# Reading side-chain substitutions in a minibinder against a Rho RNA-binding domain

The starting design is a helical minibinder of 94 residues, modelled with its first and third helices against its target, a Rho RNA-BD domain-containing protein from the Bacteroidota/Chlorobiota group.

Target sequence: MSLIKKQPVKKTDEKKDVTINELIELLNNMGYRVRIEKGTFKGGFCLLREEKIFLLKKDLEQDKKISILASNIAEIGVEDIFIKPNLRELIENASTEEG

Starting design: MSLEKYIEKMEDHLEFVKYYLESEIKEYEKKGKIDEKEVEKLRRLRKEAERIYNKYLEKLRDMEKKGELTEEDAERIYREFREELDRLLRELSN

Co-folded model of the target and the binder:
Amino acid sequence: MSLIKKQPVKKTDEKKDVTINELIELLNNMGYRVRIEKGTFKGGFCLLREEKIFLLKKDLEQDKKISILASNIAEIGVEDIFIKPNLRELIENASTEEG
Amino acid sequence: MSLEKYIEKMEDHLEFVKYYLESEIKEYEKKGKIDEKEVEKLRRLRKEAERIYNKYLEKLRDMEKKGELTEEDAERIYREFREELDRLLRELSN
Repeated sequence: MSLIKKQPVKKTDEKKDVTINELIELLNNMGYRVRIEKGTFKGGFCLLREEKIFLLKKDLEQDKKISILASNIAEIGVEDIFIKPNLRELIENASTEEG
Repeated sequence: MSLEKYIEKMEDHLEFVKYYLESEIKEYEKKGKIDEKEVEKLRRLRKEAERIYNKYLEKLRDMEKKGELTEEDAERIYREFREELDRLLRELSN
């Protein structure tokens, strides 16, 4: 058993962090390695070498991270993938805002 | 119509690809034993990515000037841009 240290919790929306982590886990399950990096890009995906890569800009607000993750996952396509209904609805709503 | 929307999407993706290719070059430079053929290949791919971007930007602007650009045409051109860029980067894997 490992000892878990409690750290101070800053006031952020914990529900949004859960959503961000679920979207990142979905990308991992789709074969994407997610990296959070500084840069001028906002976020996106590509195939480089044999690796599916998703980059996300490091210093984004929670809502912006969710929007970028969800809209890019919608662009990748999830029709043949099992996803929780609530998360699938979020992804589908992100694509309608673009068009 | 939102020609600017698709130009911004293409620019953001080009910046992403350039960032990734530059990061690969920096990894080779850090190791201190640079295979000059690999570094030259990465620099050529960066230039090729910029050329592909300009090619599809010209397609969008040309269709807009002719009054032929629909939302569906712009989406198709964007997807073609993405597919051609993905093919370029997959050649790096071989």

On helix 1, binder F16, Y19 and Y20 cover a largely nonpolar target surface that includes F41, C46, L48 and L55. On helix 3, binder R82, L89, R90 and L92 follow the target's strand from F45 to the loop residue R49. Salt bridges join binder K9, E24 and R82 to target E98, R49 and E75, respectively.

All structures and binding effects here are computed, and none has been tested by experiment. Every substitution is in the binder, and each variant is compared with the reference, the best design so far.

## 1. L92I

Does L92I make this a weaker binder? Not weaker, the prediction says, just equivalent. Binder L92, near the end of helix 3, rests against target L48 and R49. Isoleucine is equally nonpolar but branches closer to the backbone. The variant has no reliable pose, so its contacts cannot be compared, and the starting design remains the reference.

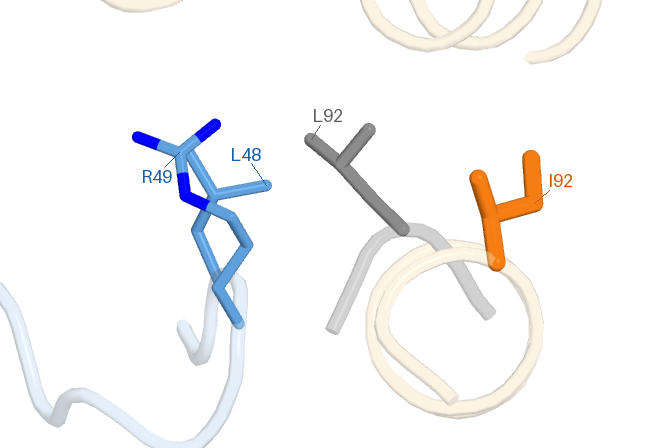
L92I beside target L48 and R49, with the old side chain gray, the new one orange and target residues blue. Here and below, any dashes link polar atoms that lie close in one sampled model; the discussion ignores those that don't recur across predictions.

## 2. Y78H

Should the Y78H variant bind worse than the reference? No, it is expected to bind about the same. Binder Y78 on helix 3 only grazes target E75, and the smaller histidine finds no lasting partner. The position appears to contribute little directly, and tyrosine stays.

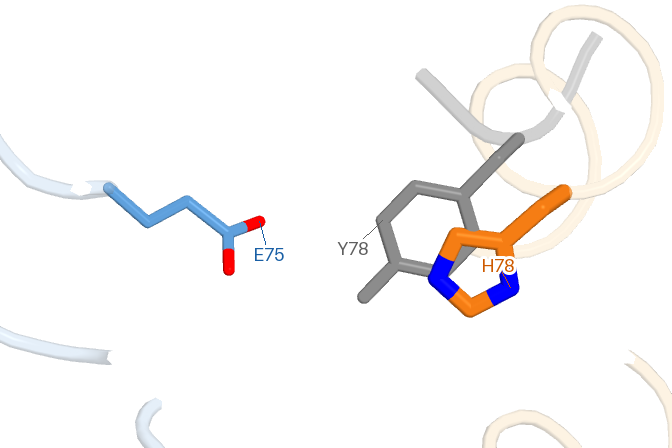
Y78H near target E75.

## 3. Y20Q

If the reference acquires Y20Q, which way does predicted binding move? Probably nowhere. Binder Y20 on helix 1 lies against target L48 and I53. Glutamine keeps L48, loses I53 and hydrogen-bonds to target R35. The polar gain may offset the lost packing, and the reference is unchanged.

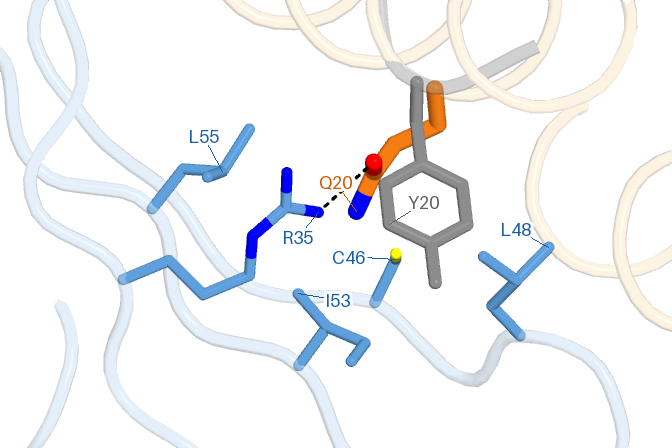
Y20Q among target R35, L48, I53 and L55.

## 4. D12N

Is D12N good or bad for predicted binding? Good. Binder D12 on helix 1 touches target F41 and hydrogen-bonds to the backbone of K42. Asparagine keeps the F41 contact and bonds to the backbone of G43 instead, while binder H13 and F16 gain packing and a few other contacts lapse.

A neutral amide can both donate and accept hydrogen bonds, and it costs less to bury than a carboxylate, which may suit this stretch of exposed backbone. D12N enters the reference.

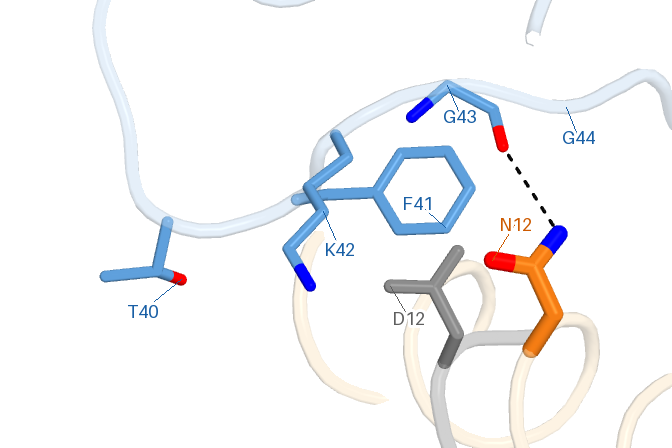
D12N against target F41, K42 and G43.

## 5. Y20F

Does Y20F weaken the binder? Yes, it is predicted to. In the new reference, binder Y20 touches target L48 and hydrogen-bonds to R49. Without the hydroxyl, the ring loses that bond and settles among target C46, L48, I53 and L55. Binder N12, H13 and F16 each give up a contact, so the ring may gain its packing at its neighbours' expense. Y20 is retained.

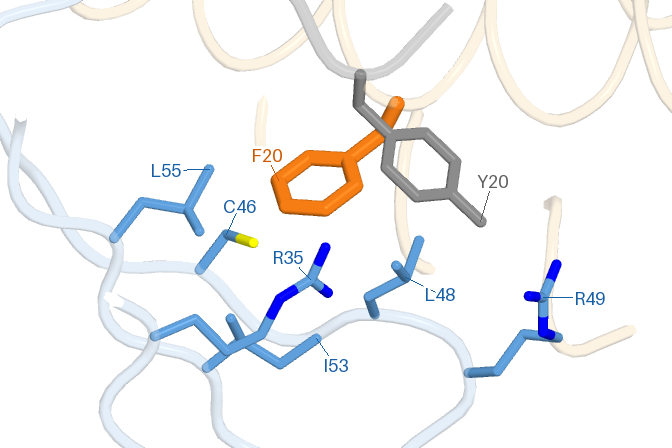
Y20F among target C46, L48, R49, I53 and L55.

## 6. Y20F and E68K

Should a variant with Y20F and E68K bind worse than the reference? Yes, worse, according to the model. Binder F20 again trades the bond to target R49 for nonpolar packing. Position 68, in a binder loop, holds no steady target contact with either charge. Reversing that charge does not rescue Y20F, and neither substitution is kept.

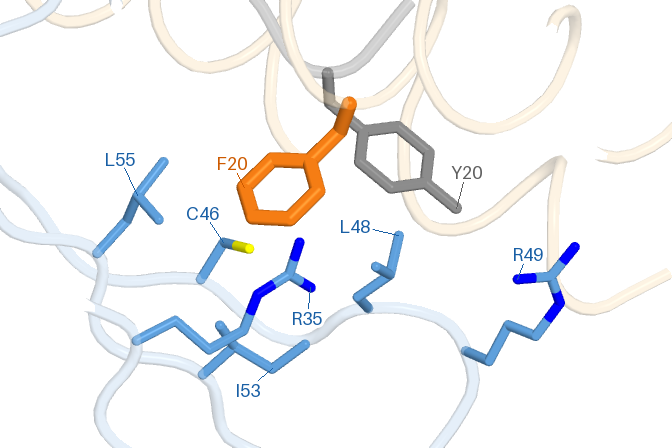
Y20F, from the variant with E68K, near target C46, L48, R49 and L55.

## 7. Y19F

Where does predicted binding go if the reference takes on Y19F? Downward, most likely. Binder Y19 on helix 1 leans on target F41 and L55 and hydrogen-bonds to E37 and the backbone of K38. Phenylalanine has no hydroxyl to offer, which could matter in this design, but the variant's pose is too uncertain to confirm that. The reference stands.

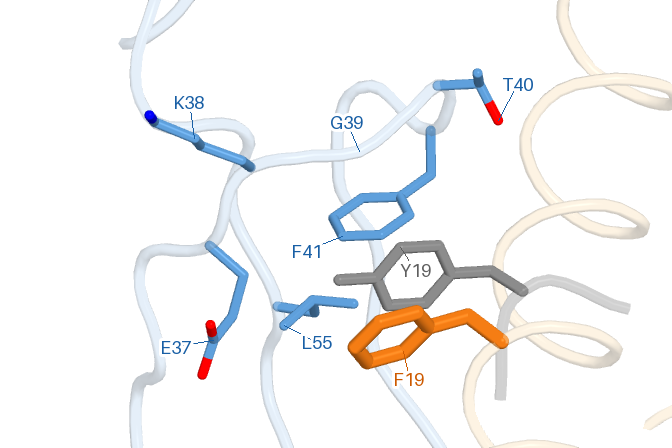
Y19F near target E37, K38, F41 and L55.

## 8. F16M

Is F16M good or bad for binding? Good, as modelled. Binder F16 sits at the centre of the helix 1 face, over target F41, G44, F45, C46, L48 and L55. Methionine covers the same patch, dropping L48 and adding G43. Binder N12 now also bonds to the backbone of target K42, and binder E15 engages target T40.

A flexible nonpolar chain may follow this glycine-containing strand more closely than a rigid ring can. F16M is carried forward.

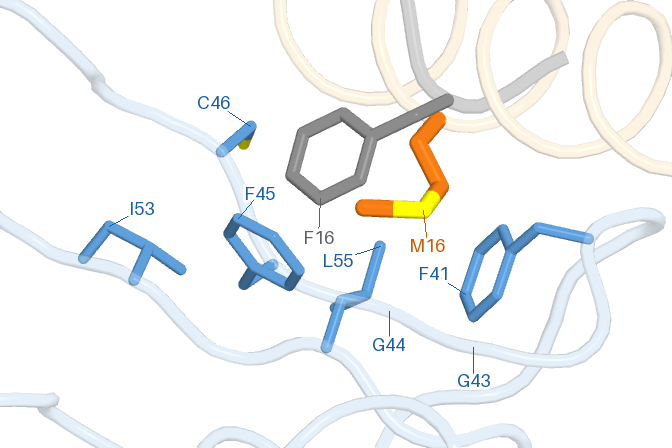
F16M over target F41, G43, G44, F45, C46 and L55.

## 9. E71R and D86E

Do E71R and D86E together make a weaker binder? Not weaker; the prediction is stronger, in fact. Both lie on helix 3, where position 71 shows no steady target contact before or after in this comparison. Binder D86 touches target C46, whereas the longer glutamate reaches L47 and hydrogen-bonds to its backbone.

Extra reach is a plausible explanation, but neither substitution is tested alone. Both join the reference.

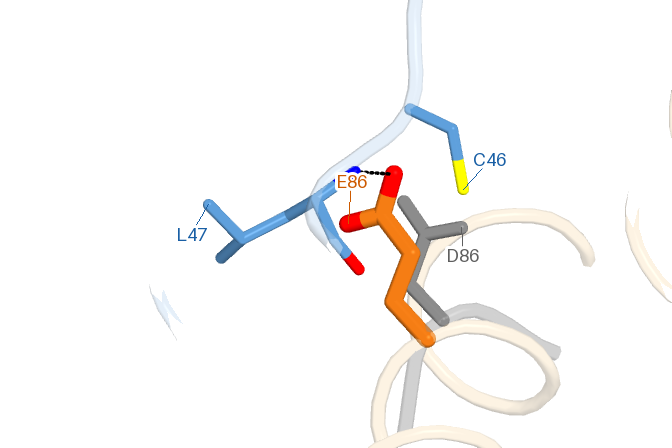
D86E beside target C46 and L47.

## 10. Y19F and Y20L

Should Y19F with Y20L bind worse than the reference? No, the pair is predicted to bind better. Binder F19 loses the hydrogen bond to target E37 but still lies against E37, F41 and L55. Binder Y20, which by now spans target C46, L48, I53 and L55, gives way to a leucine touching only L55. Binder E86 also picks up target C46.

Y19F alone fared worse in an earlier reference, so its effect seems to depend on its surroundings, perhaps the smaller neighbour at 20 or the methionine at 16. The contacts do not settle this. Both substitutions are adopted.

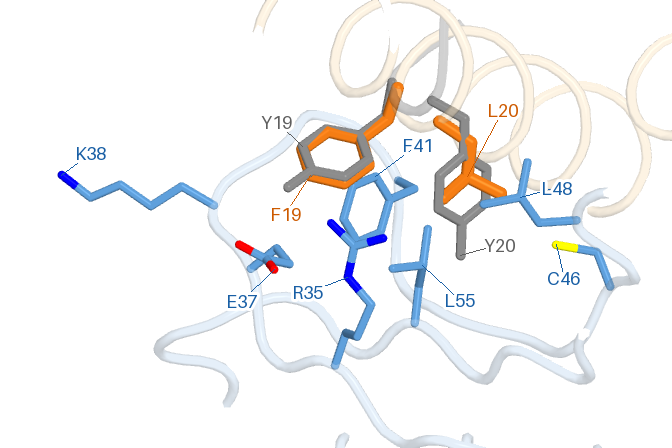
Y19F and Y20L near target E37, F41, C46, L48 and L55.

## 11. I52V and R90K

With I52V and R90K added, which direction does binding move? It is expected to stay flat. Position 52 on binder helix 2 has no stable target contact as either residue. On helix 3, binder R90 brushes target R49, and lysine brushes E50 instead. These conservative changes lie away from the main contacts, and neither is taken up.

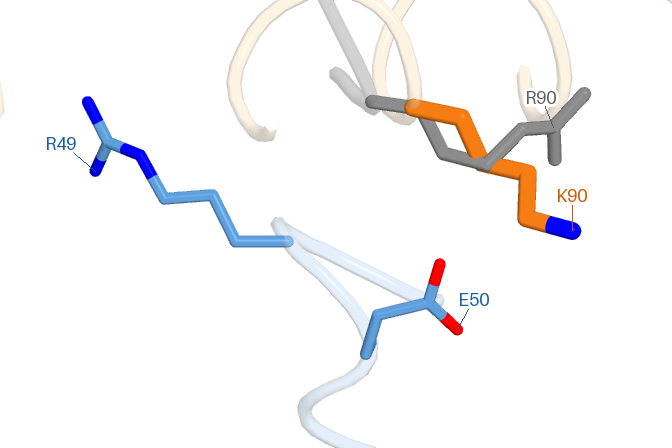
R90K near target R49 and E50.

## 12. N12Q and F19S

Are N12Q and F19S good or bad for predicted binding? Bad, as a pair. Binder N12 bonds to the backbone of target K42 and G43; the longer glutamine keeps the K42 bond and touches F41, but loses G43. Serine at 19 retains only target F41, leaving E37 and L55, and binder M16 also loses packing.

A poorer backbone fit and a much shorter side chain could each contribute. N12 and F19 stay.

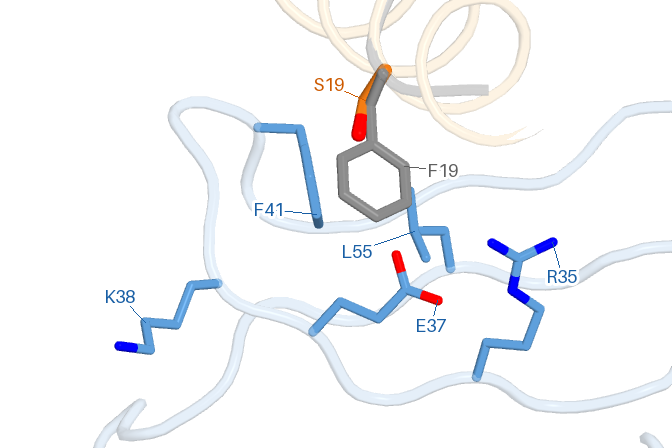
F19S near target E37, F41 and L55.

## 13. L20V and R82W

Is the binder weaker with L20V and R82W? Yes, in the prediction it is. Valine at 20 touches target L48 in place of L55. On helix 3, binder R82 both lies against target F45 and hydrogen-bonds to its backbone, while tryptophan keeps only the packing. Either loss could be responsible, and the pair is set aside.

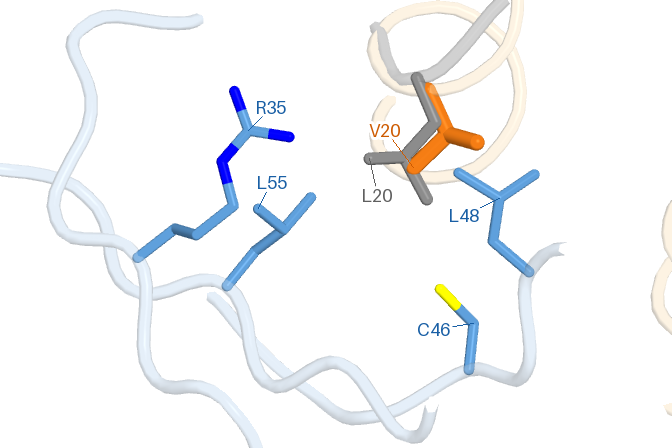
L20V among target C46, L48 and L55.

## 14. R90K

Should R90K on its own bind worse than the reference? No, it is computed to be about the same. Binder R90 makes glancing contact with target R49, and lysine does likewise with L47 and R49. Either basic residue seems acceptable at this margin, and arginine remains.

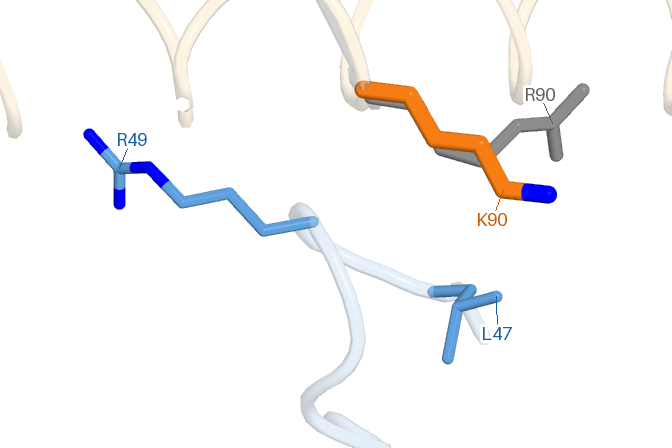
R90K beside target L47 and R49.

## 15. Y28L

If the reference acquires Y28L, where does predicted binding head? Probably nowhere. Neither residue at this helix 1 position holds a steady contact with the target. Binder R90 comes to rest on target R49, without evident benefit, and Y28 is kept.

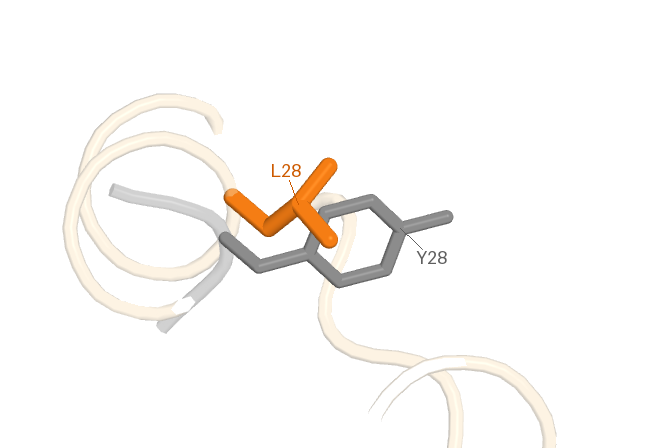
Y28L, with no target residue close enough to draw.

## 16. F19M and L89V

Are F19M and L89V good or bad for binding? Together they are predicted to be bad. Methionine at 19 meets the same target residues as phenylalanine: E37, F41 and L55. Binder L89 on helix 3 covers target L47 and L48 and shares a backbone hydrogen bond with R49, but valine holds only L47.

This points toward the shorter, helix-disfavouring valine, although the pairing prevents a firm assignment. The reference is unchanged.

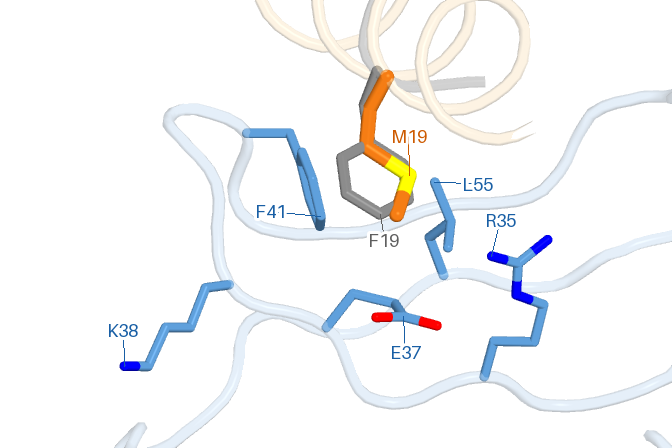
F19M against target E37, F41 and L55.

## 17. M1I and L20T

Do M1I and L20T make a weaker binder? Yes, a far weaker one by prediction. Binder M1, at the chain's start, has a backbone hydrogen bond with target E98 that isoleucine does not keep. Threonine at 20 shifts from target L55 to L48. Binder K9 also loses its salt bridge to target E75, and binder L89 leaves target L48.

A short polar residue branched near the backbone may fit this nonpolar patch poorly, but its share of the large drop is not isolated. Neither substitution is kept.

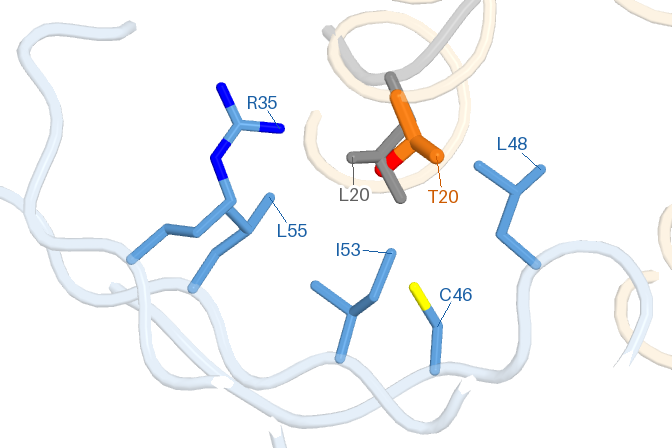
L20T among target C46, L48, I53 and L55.

## 18. F19K

Should the F19K variant bind worse than the reference? No, the model puts it about level. Like phenylalanine, lysine lies along target E37, F41 and L55, and its charged tip adds a salt bridge to E37 and a hydrogen bond to the backbone of K38. Its carbon chain apparently stands in for the ring, while losses elsewhere, including binder K9's bridge to target E75, may cancel the gains. F19 stays.

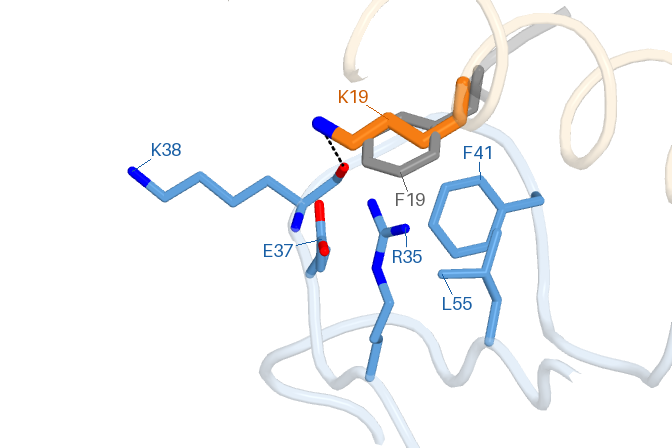
F19K beside target E37, K38, F41 and L55.

## The resulting design

The best design is variant 10, which carries D12N, F16M, Y19F, Y20L, E71R and D86E. It is predicted to bind far better than the starting design, with a confidently modelled interface.

Final design: MSLEKYIEKMENHLEMVKFLLESEIKEYEKKGKIDEKEVEKLRRLRKEAERIYNKYLEKLRDMEKKGELTREDAERIYREFREELERLLRELSN

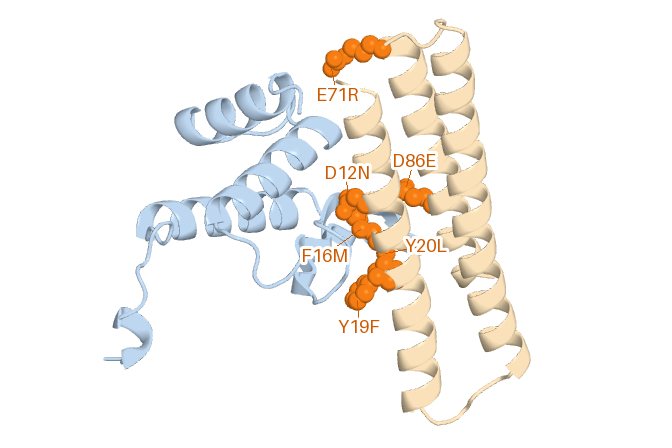
The final complex, with the target pale blue, the binder pale orange and side chains that differ from the start as orange spheres.

## What this target wants from a binder

On helix 1, the predictions favor asparagine at 12, bonding to the backbone of target K42 and G43, and flexible, nonpolar methionine at 16, spanning target F41 to C46 and L55. Position 19 suits a side chain long enough to cover target E37, F41 and L55, with phenylalanine and lysine comparable in the final design. Leucine at 20, against target L55, is favored alongside F19.

On helix 3, the favored design follows the target's strand with R82 at target F45, E86 at C46, L89 at L47 and L48, and L92 at R49. Salt bridges from binder K9, E24 and R71 reach target E75, R49 and E98 in the final model. The substitutions tried at binder positions 28, 52, 78 and 90 make little difference.

The predictions argue against phenylalanine at 20, at least beside F16 and Y19. They also caution against glutamine at 12, serine at 19, valine or threonine at 20, tryptophan at 82 and valine at 89, though each of these is seen only with a second substitution.